The target is a bacterial GatB/YqeY domain-containing protein, and the site on it is a helical surface where a few hydrophobic side chains lie among many charged ones.

Target sequence: MSLKAQLMDDMKAAMKAKEDGKQKLAVIRMVRSAIRQTEIDGQKELDDNDIIALISKEVKMRKDSIDEFKKGGREDLVAQTEAEIAVLMPYLPEQLSEEEVRALVKEAIAVTNATTPKDMGKVMGQLMPKVKGRADGKMVNTIVKELLG

Starting minibinder, 63 residues: SRKELINALDLAGNRQAKKIAKKILKKFGKDKPKKLKAAVILSLRFKNPPISDKIIKAIEKAQ

Structure prediction before any mutation:
Amino acid sequence: MSLKAQLMDDMKAAMKAKEDGKQKLAVIRMVRSAIRQTEIDGQKELDDNDIIALISKEVKMRKDSIDEFKKGGREDLVAQTEAEIAVLMPYLPEQLSEEEVRALVKEAIAVTNATTPKDMGKVMGQLMPKVKGRADGKMVNTIVKELLG
Amino acid sequence: SRKELINALDLAGNRQAKKIAKKILKKFGKDKPKKLKAAVILSLRFKNPPISDKIIKAIEKAQ
Repeated sequence: MSLKAQLMDDMKAAMKAKEDGKQKLAVIRMVRSAIRQTEIDGQKELDDNDIIALISKEVKMRKDSIDEFKKGGREDLVAQTEAEIAVLMPYLPEQLSEEEVRALVKEAIAVTNATTPKDMGKVMGQLMPKVKGRADGKMVNTIVKELLG
Repeated sequence: SRKELINALDLAGNRQAKKIAKKILKKFGKDKPKKLKAAVILSLRFKNPPISDKIIKAIEKAQ
């Protein structure tokens, strides 16, 4: 079943859950609206990989906002934002732990014979197919810089 | 302060929240800190009723 079909089915289920599905419904409607707008702008249908990229961007935006809400002492907004992330995460492929990302980075460094930060592009080129949609890009970059520096 | 701006945005009614969001985004220009921009966007979506993504995008583009 495609992600578009899964999002539609989950939207219908959230509508039937009424008050219990209200937040999930809002998040799914936002995702479906973003997909439609991107298809209109690009004049092509999005496939599952495109939808994963879109949902990954929505998760990242929410993680970024959590940092600001924490600085503002707004743990209520943090909790609300985390609940929205929990709705989005099931649509993404299985996420990599920090330890798994470190192992992949070490492997990519070894395969490319990278030794300095000037080799970042080589490492990222080898690494991206393995981590795209599966890990926080900031964490990946931090680990790559740490191990190359 | 950022704390004061986010709290003002949250406490405001929807009309005033749009004005506060515009002020925050104008102050930092197009190269705004991604985290602050994300928090402004989410604060507008958390209003009751939620401010639509179309309006939020218009607010972003106007800055």

At the outset, the binder's second helix lays Ala38, Ala39, Ile41, Leu42 and Phe46 across a patch around target Met61, Ser65 and Phe69, while its first helix reaches target Glu68, Gly72 and Arg74. Every gain, loss and tie described here is a computational estimate, and the structures too are computed rather than measured. Each candidate is compared with the parent sequence, meaning the best design up to that point.

The first candidate changes Asn14 to Tyr, Pro33 to Asn, Phe46 to Arg and Pro49 to Ile, which is predicted to render the binder more potent. On the second helix, Phe46 rests against target Phe69, Leu77, Gln80, Thr81 and Glu84. Arginine appears to suit the polar side of that patch: it hydrogen bonds to Thr81, forms a salt bridge with Glu84 and lies against Met30 and Gln80. Binder Asn33, in the loop, only grazes target Glu68, and Tyr14 and Ile49 make no lasting contact, though removing a proline may steady the second helix. The credit cannot be divided, and all four substitutions carry forward.

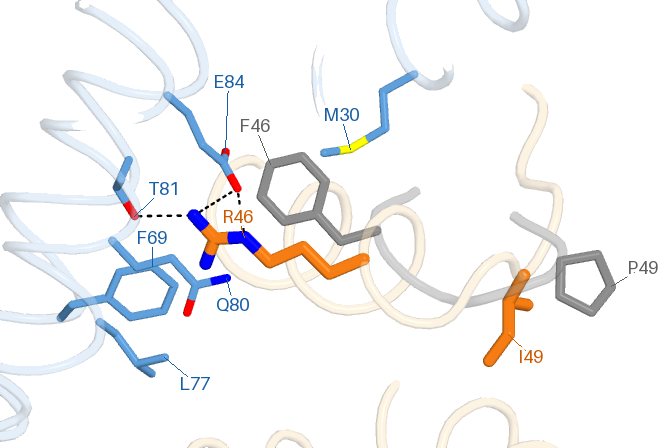
Phe46 to Arg and Pro49 to Ile near target Met30, Gln80, Thr81 and Glu84, with the old binder overlaid on the new pose, old side chains gray, new ones orange and target residues blue. Here and below, any dashes link polar atoms that lie close in one sampled model; a bond that most other predictions lack is treated as absent in the text.

Summary for Lys3 to Arg with Lys35 to Met: a large predicted setback. In the parent sequence, Lys3 touches target Gly72, while Lys35 lies along target Asp64 and pairs with Asp67. Methionine cannot supply that charge, which is a plausible cause, but the candidate has no reliably modelled complex to check it against.

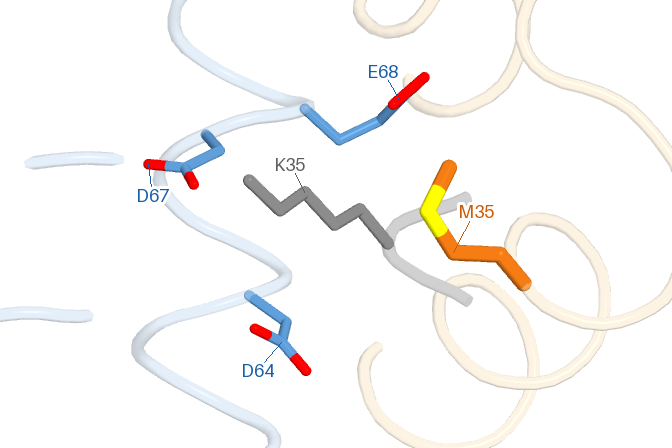
Lys35 to Met, overlaid on the parent's pose beside target Asp64, Asp67 and Glu68.

Upon changing Asn7 to Asp and Ser43 to Ile, the complex is predicted to form more readily. On the first helix, a hydrogen bond to target Arg74 becomes a salt bridge. On the second, isoleucine settles against target Phe69, which serine hardly reaches. Both make chemical sense, one matching a charge and the other covering an aromatic ring, although binder Leu42 loses contact with target Met61. Both join the parent sequence.

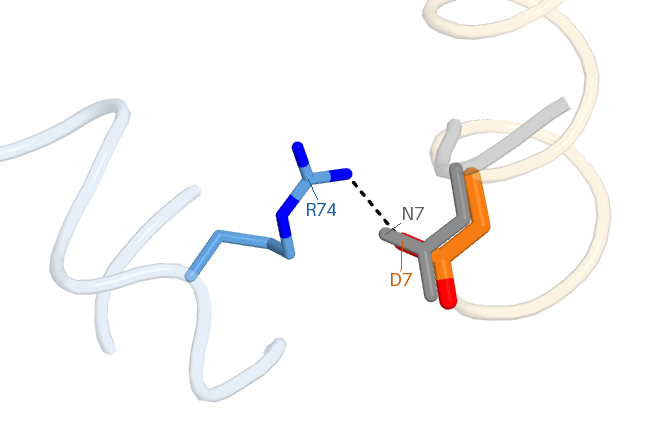
Asn7 to Asp beside target Arg74.

Changing Asp10 to Glu and Ala39 to Ser is expected to make the binder less potent. The longer acid still touches target Leu77 but loses the salt bridge to Arg74. Serine keeps alanine's contacts with target Ser65, Glu68 and Phe69, including the backbone hydrogen bond to Ser65. The cost could come from the missing ion pair or from burying a hydroxyl, and neither substitution is kept.

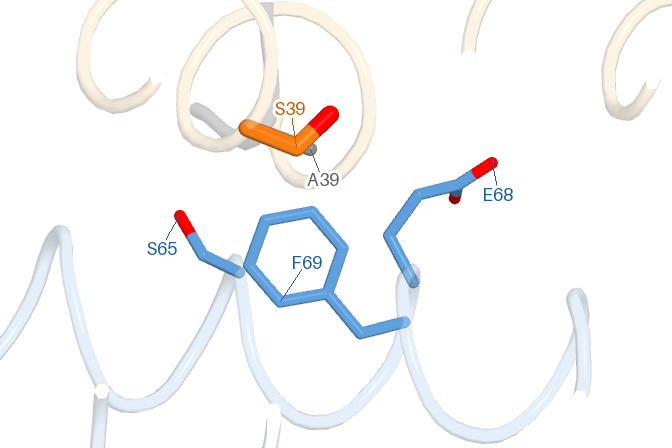
Ala39 to Ser among target Ser65, Glu68 and Phe69.

For Asp7 to Glu with Ile43 to Gly, the computed verdict is a major setback. Glutamate only brushes target Arg74, so the same charge on a longer side chain does not preserve the salt bridge. Glycine gives up the contact with target Phe69 and probably loosens the helix too. Binder Ile6 and Leu42 now meet that ring, apparently without making up the loss.

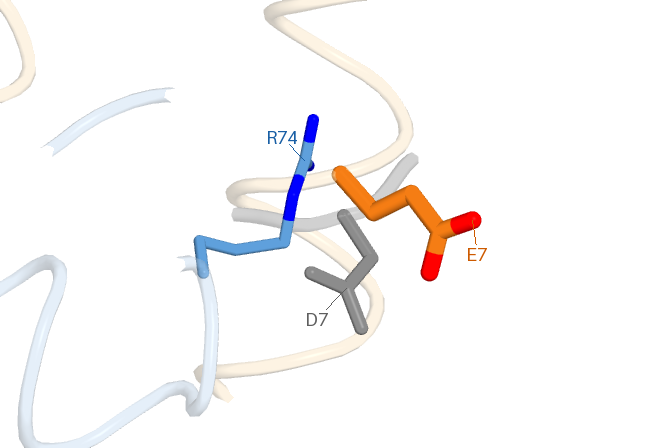
Asp7 to Glu beside target Arg74.

With Lys35 to Pro and Leu36 to Tyr, the modelled complex forms far less readily. Proline touches target Glu68 in place of Asp64 and Asp67, and the salt bridge to Asp67 disappears. Tyrosine rests on Glu68 much as leucine does, while binder Arg2 loses its pairing with that acid. Two lost salt bridges and a proline in the second helix are all reasonable suspects.

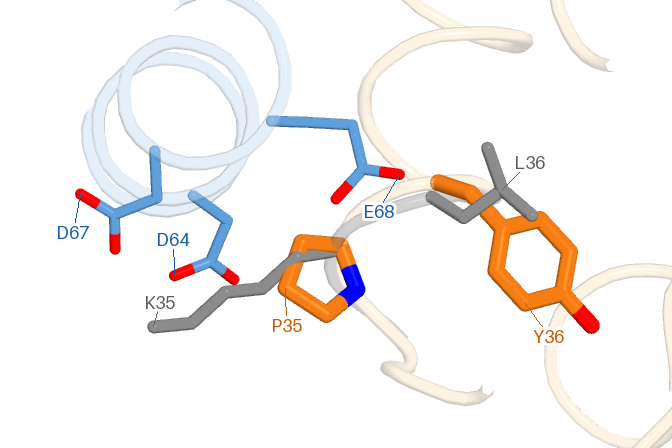
Lys35 to Pro and Leu36 to Tyr opposite target Asp64, Asp67 and Glu68.

Ala39 to Val together with Arg46 to His renders the binder much less potent in the prediction. No dependable binding arrangement emerges, so any explanation rests on the parent sequence. There, Ala39 fits closely against target Ser65, Glu68 and Phe69, where a branched valine may be too bulky. Histidine, shorter than arginine and mostly neutral, is unlikely to reproduce the bonds to target Thr81 and Glu84.

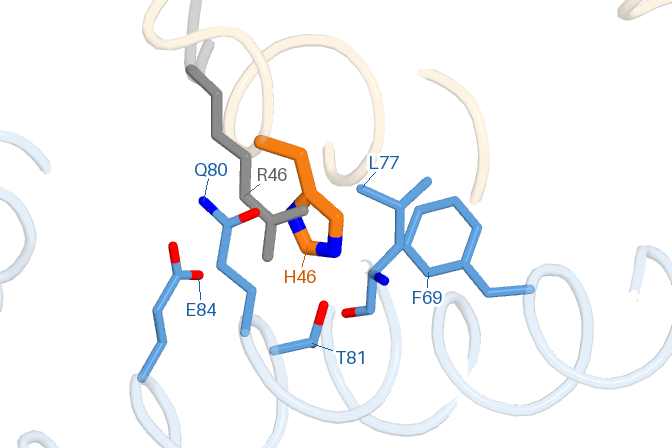
Arg46 to His, overlaid on the parent's pose near target Phe69, Leu77, Gln80, Thr81 and Glu84.

Summary for Ser52 to Thr with Lys54 to His: a neutral change, as computed. These residues lie far along the second helix and skim target Gln37 and Asp41, respectively. Their replacements make no persistent contact, so little seems to be at stake, and the parent sequence stays.

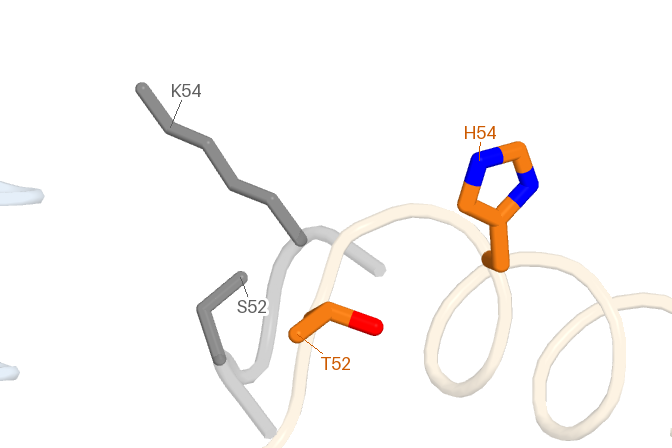
Ser52 to Thr and Lys54 to His, with the old binder overlaid on the new pose and no target residue near enough to draw.

Upon changing Arg2 to Tyr, Asp7 to Asn, Leu36 to Val and Ala39 to Lys, the complex is expected to form much less readily. The candidate cannot be placed on the target with confidence. It removes the charges that pair with target Glu68 and Arg74, shortens a side chain resting on Glu68, and puts a long cation in alanine's snug spot by target Phe69. Any of these could contribute.

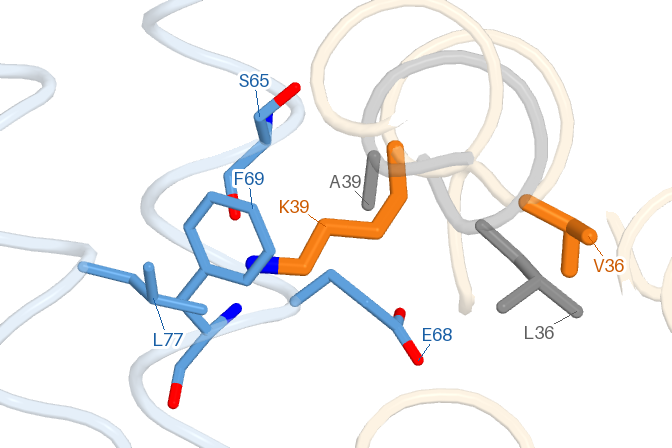
Ala39 to Lys and Leu36 to Val, overlaid on the parent's pose near target Ser65, Glu68, Phe69 and Leu77.

Combining Asp7 to Tyr, Asp10 to Arg, Lys35 to Gln and Leu36 to Val is predicted to leave the binder far less potent. Its position on the target is again uncertain, but the charges suggest a reason. Both binder aspartates pair with target Arg74 in the parent sequence, and now one is neutral and the other positive. Target Asp67 also loses its lysine partner.

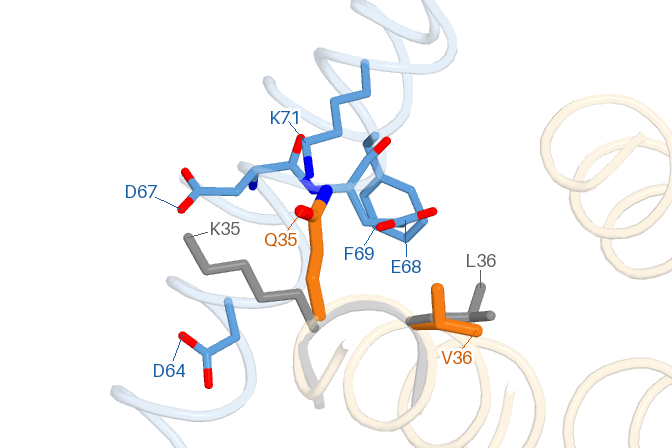
Lys35 to Gln and Leu36 to Val, overlaid on the parent's pose near target Asp64, Asp67, Glu68, Phe69 and Lys71.

Leu42 to Asp, Ile43 to Gln, Arg45 to Tyr and Arg46 to Asn add up to a severe computed setback. In the parent sequence, the two hydrophobic residues lie against target Arg62 and Phe69, and the two arginines pair with target Glu58 and Glu84. Losing both nonpolar surface and matched charges probably undoes this face of the second helix, though there is no trustworthy structure to show it.

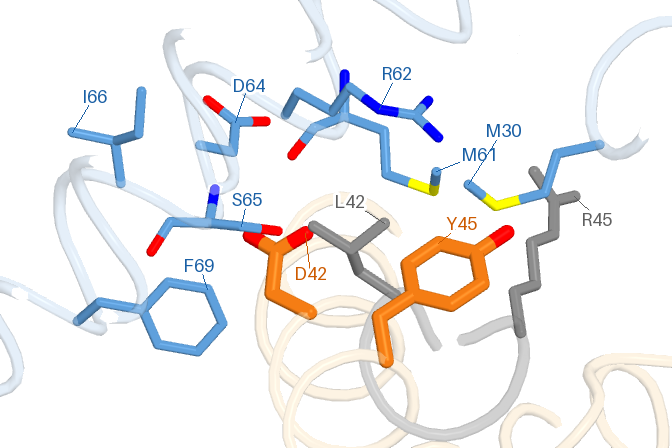
Leu42 to Asp and Arg45 to Tyr, overlaid on the parent's pose near target Met30, Met61, Arg62, Ser65 and Phe69.

After Ile43 to Ala and Arg45 to Gly, the modelled complex forms less readily. Alanine has no stable contact with target Phe69, which fits the earlier serine and glycine: small residues here seem unable to cover the ring. Binder Gly45 loses arginine's salt bridge to target Glu58 and its packing against Met61. Binder Leu42 and Arg46 pick up contacts with target Met61 and Met30, respectively, which may soften the loss.

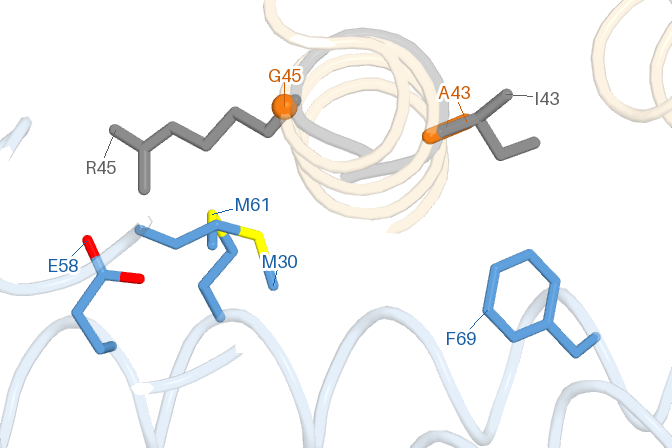
Arg45 to Gly and Ile43 to Ala with target Met30, Glu58, Met61 and Phe69.

Asn48 to Phe with Pro50 to Glu is predicted to render the binder far more potent, and both enter the parent sequence. Neither position holds a contact with the target before or after, but the binder shifts. Its Arg2, Lys3 and Asp7 let go of target Glu68, Gly72 and Arg74. Binder Asp7 now pairs with target Arg32, and binder Ile6 and Asp10 lie against target Arg29.

Two earlier substitutions also have partners in this arrangement, with Tyr14 against target Ser33, Ala34 and Gln37, and Ile49 against target Ala26, Arg29 and Met30. Removing the proline may regularize the second helix and let the binder sit differently, but that is an inference, and the phenylalanine could matter too.

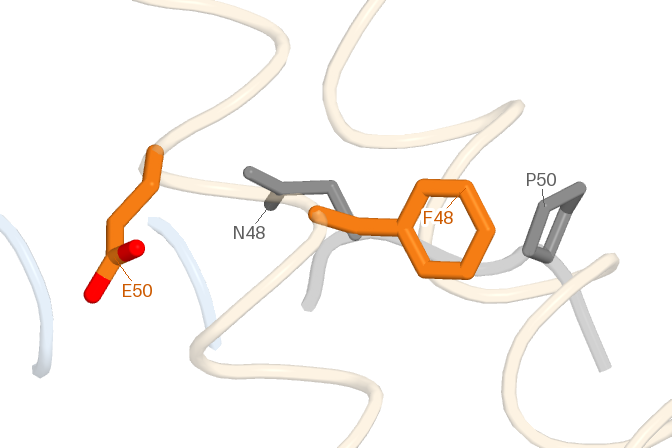
Asn48 to Phe and Pro50 to Glu, with no target residue near enough to draw.

Summary for Asp7 to Asn with Tyr14 to Asn: a large setback in predicted binding. Both restore starting residues, removing the salt bridge to target Arg32 and the aromatic ring that covers target Ser33, Ala34 and Gln37. Binder Asn7 hydrogen bonds to target Arg74 instead, and the first helix leaves target Arg29 for its earlier partners. The acid, the ring or both seem to hold the newer arrangement in place.

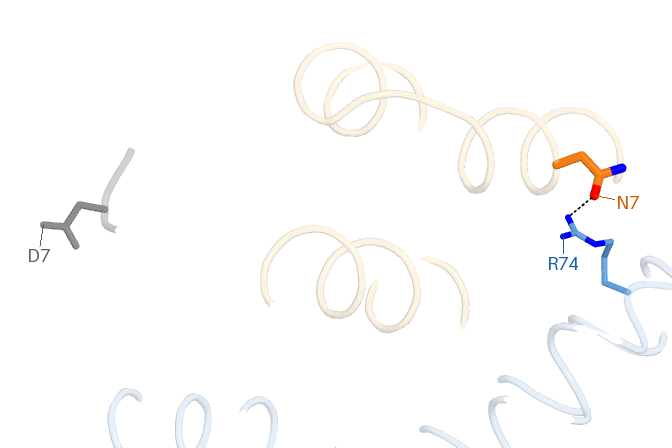
Asp7 to Asn beside target Arg74, with the old binder overlaid on the new pose.

When Asp7 to Asn and Tyr14 to Asn are joined by Asp31 to Pro and Phe48 to Gly, the complex is computed to form far less readily. The binder shifts, and its first helix makes the same exchange of partners. Binder positions 31, in the loop, and 48 have no regular target contact in either form. Since the first two substitutions already cost a great deal by themselves, this says little about the added pair.

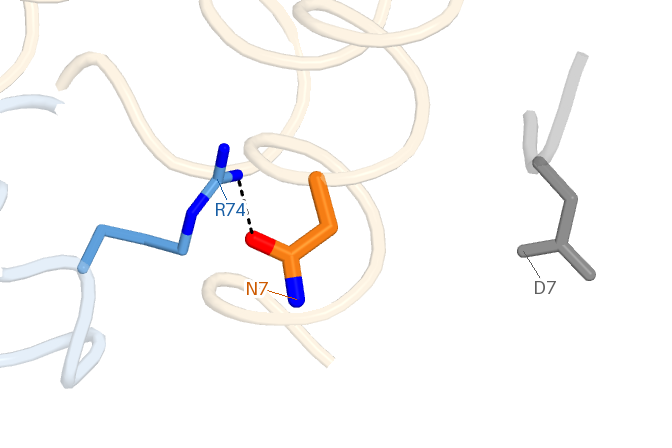
Asp7 to Asn and target Arg74 in this candidate's pose, with the old binder superimposed.

Arg15 to Ser with Lys35 to Asn is expected to render the binder much less potent. Serine loses arginine's hydrogen bond to target Gln37. Asparagine retains only target Asp64 from lysine's three acidic neighbours, giving up the salt bridge to Asp67. The first helix also loses contacts with target Arg29 and Arg32, so the long Arg15 side chain may help to anchor it there.

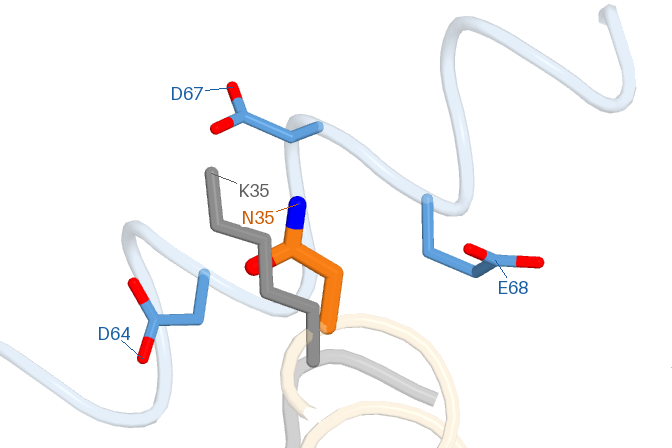
Lys35 to Asn opposite target Asp64, Asp67 and Glu68.

For Lys35 to Ser with Ile41 to Thr, the prediction is a neutral change. Serine loses the salt bridge to target Asp67 but stays against Asp64 and Glu68 and hydrogen bonds to the latter. Threonine drops isoleucine's contact with target Met61. A positive charge at binder position 35 therefore looks dispensable here, and the earlier setbacks involving it may reflect the particular replacement or its companion substitutions. The parent sequence is retained.

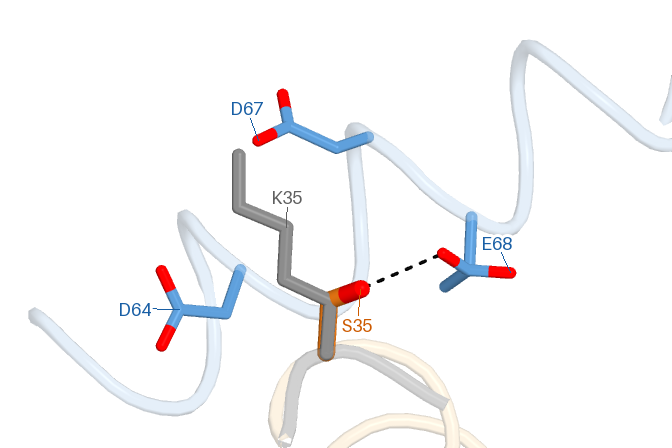
Lys35 to Ser opposite target Asp64, Asp67 and Glu68.

Upon changing Lys3 to Leu and Leu36 to Glu, the complex is predicted to form about as readily. Leucine keeps lysine's contact with target Met8 and adds Met11, a sensible hydrophobic match. Glutamate, however, brings a negative charge against target Glu68, and binder Lys35 loses its packing against target Asp67. The effects may cancel or may each be small, and neither substitution is adopted.

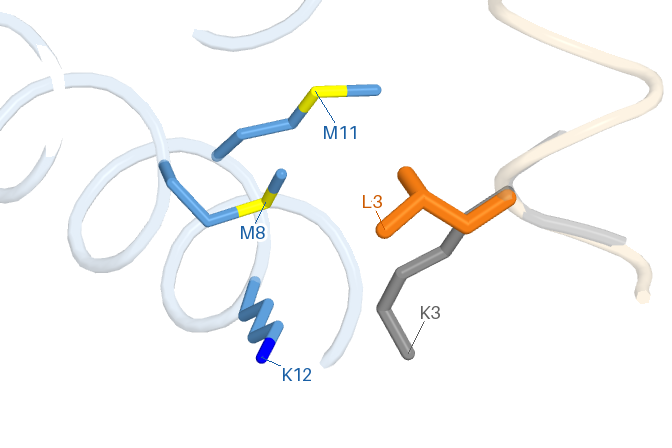
Lys3 to Leu near target Met8, Met11 and Lys12.

Ile6 to Lys with Ile41 to Glu leaves the modelled binder about as potent as the parent sequence. Lysine still lies along target Arg29 despite their like charges, and glutamate still rests on target Met61, presumably because both have nonpolar stems. Binder Asp10 trades its packing against target Arg29 for a backbone hydrogen bond to Ser33. These substitutions are not carried forward.

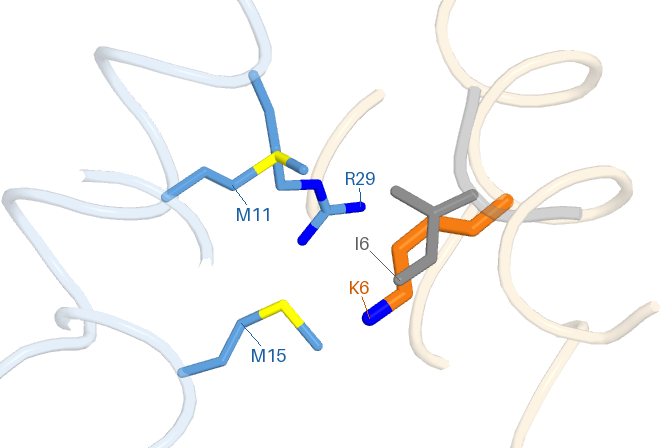
Ile6 to Lys near target Met11, Met15 and Arg29.

The best design overall is the one completed by Asn48 to Phe and Pro50 to Glu, on top of Asn7 to Asp, Asn14 to Tyr, Pro33 to Asn, Ser43 to Ile, Phe46 to Arg and Pro49 to Ile. It is predicted to bind far better than the starting design, and its interface is modelled with confidence.

Final sequence: SRKELIDALDLAGYRQAKKIAKKILKKFGKDKNKKLKAAVILILRRKFIEISDKIIKAIEKAQ

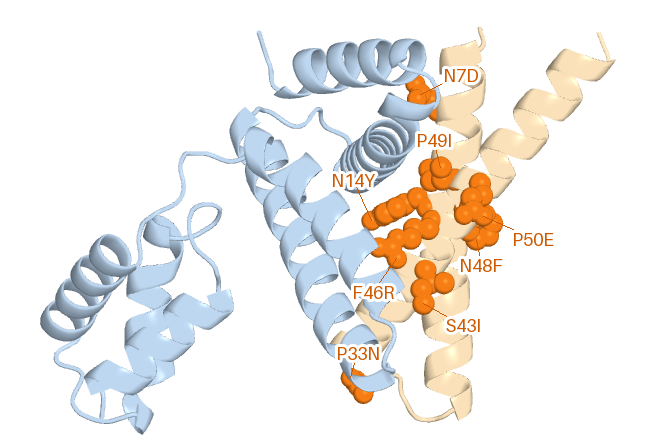
The whole final complex, with the target pale blue, the binder pale orange and side chains that differ from the start as orange spheres.

Against this target, the predictions favor a binder that engages with both helices. On the second, they favor a small Ala39 against target Ser65 and Phe69, hydrophobic Leu42 and Ile43 against target Arg62 and Phe69, and Ile49 by target Met30. Beside these, binder Arg45 and Arg46 meet target Glu58 and Glu84. On the first helix, they favor aspartates at positions 7 and 10 facing target Arg32 and Arg29, an aromatic Tyr14 over target Ser33 and Ala34, and Arg15 reaching target Gln37. Because the substitutions come in groups, each of these assignments is an inference.

Binder positions 3, 6, 36 and 41 appear more forgiving in the final arrangement, and position 35 accepts lysine or a hydrogen-bonding serine. The predictions disfavor designs that enlarge Ala39, shrink Ile43, lengthen or neutralize those aspartates, or remove the interface arginines. They also lean against prolines in the second helix, even at positions that make no contact with the target.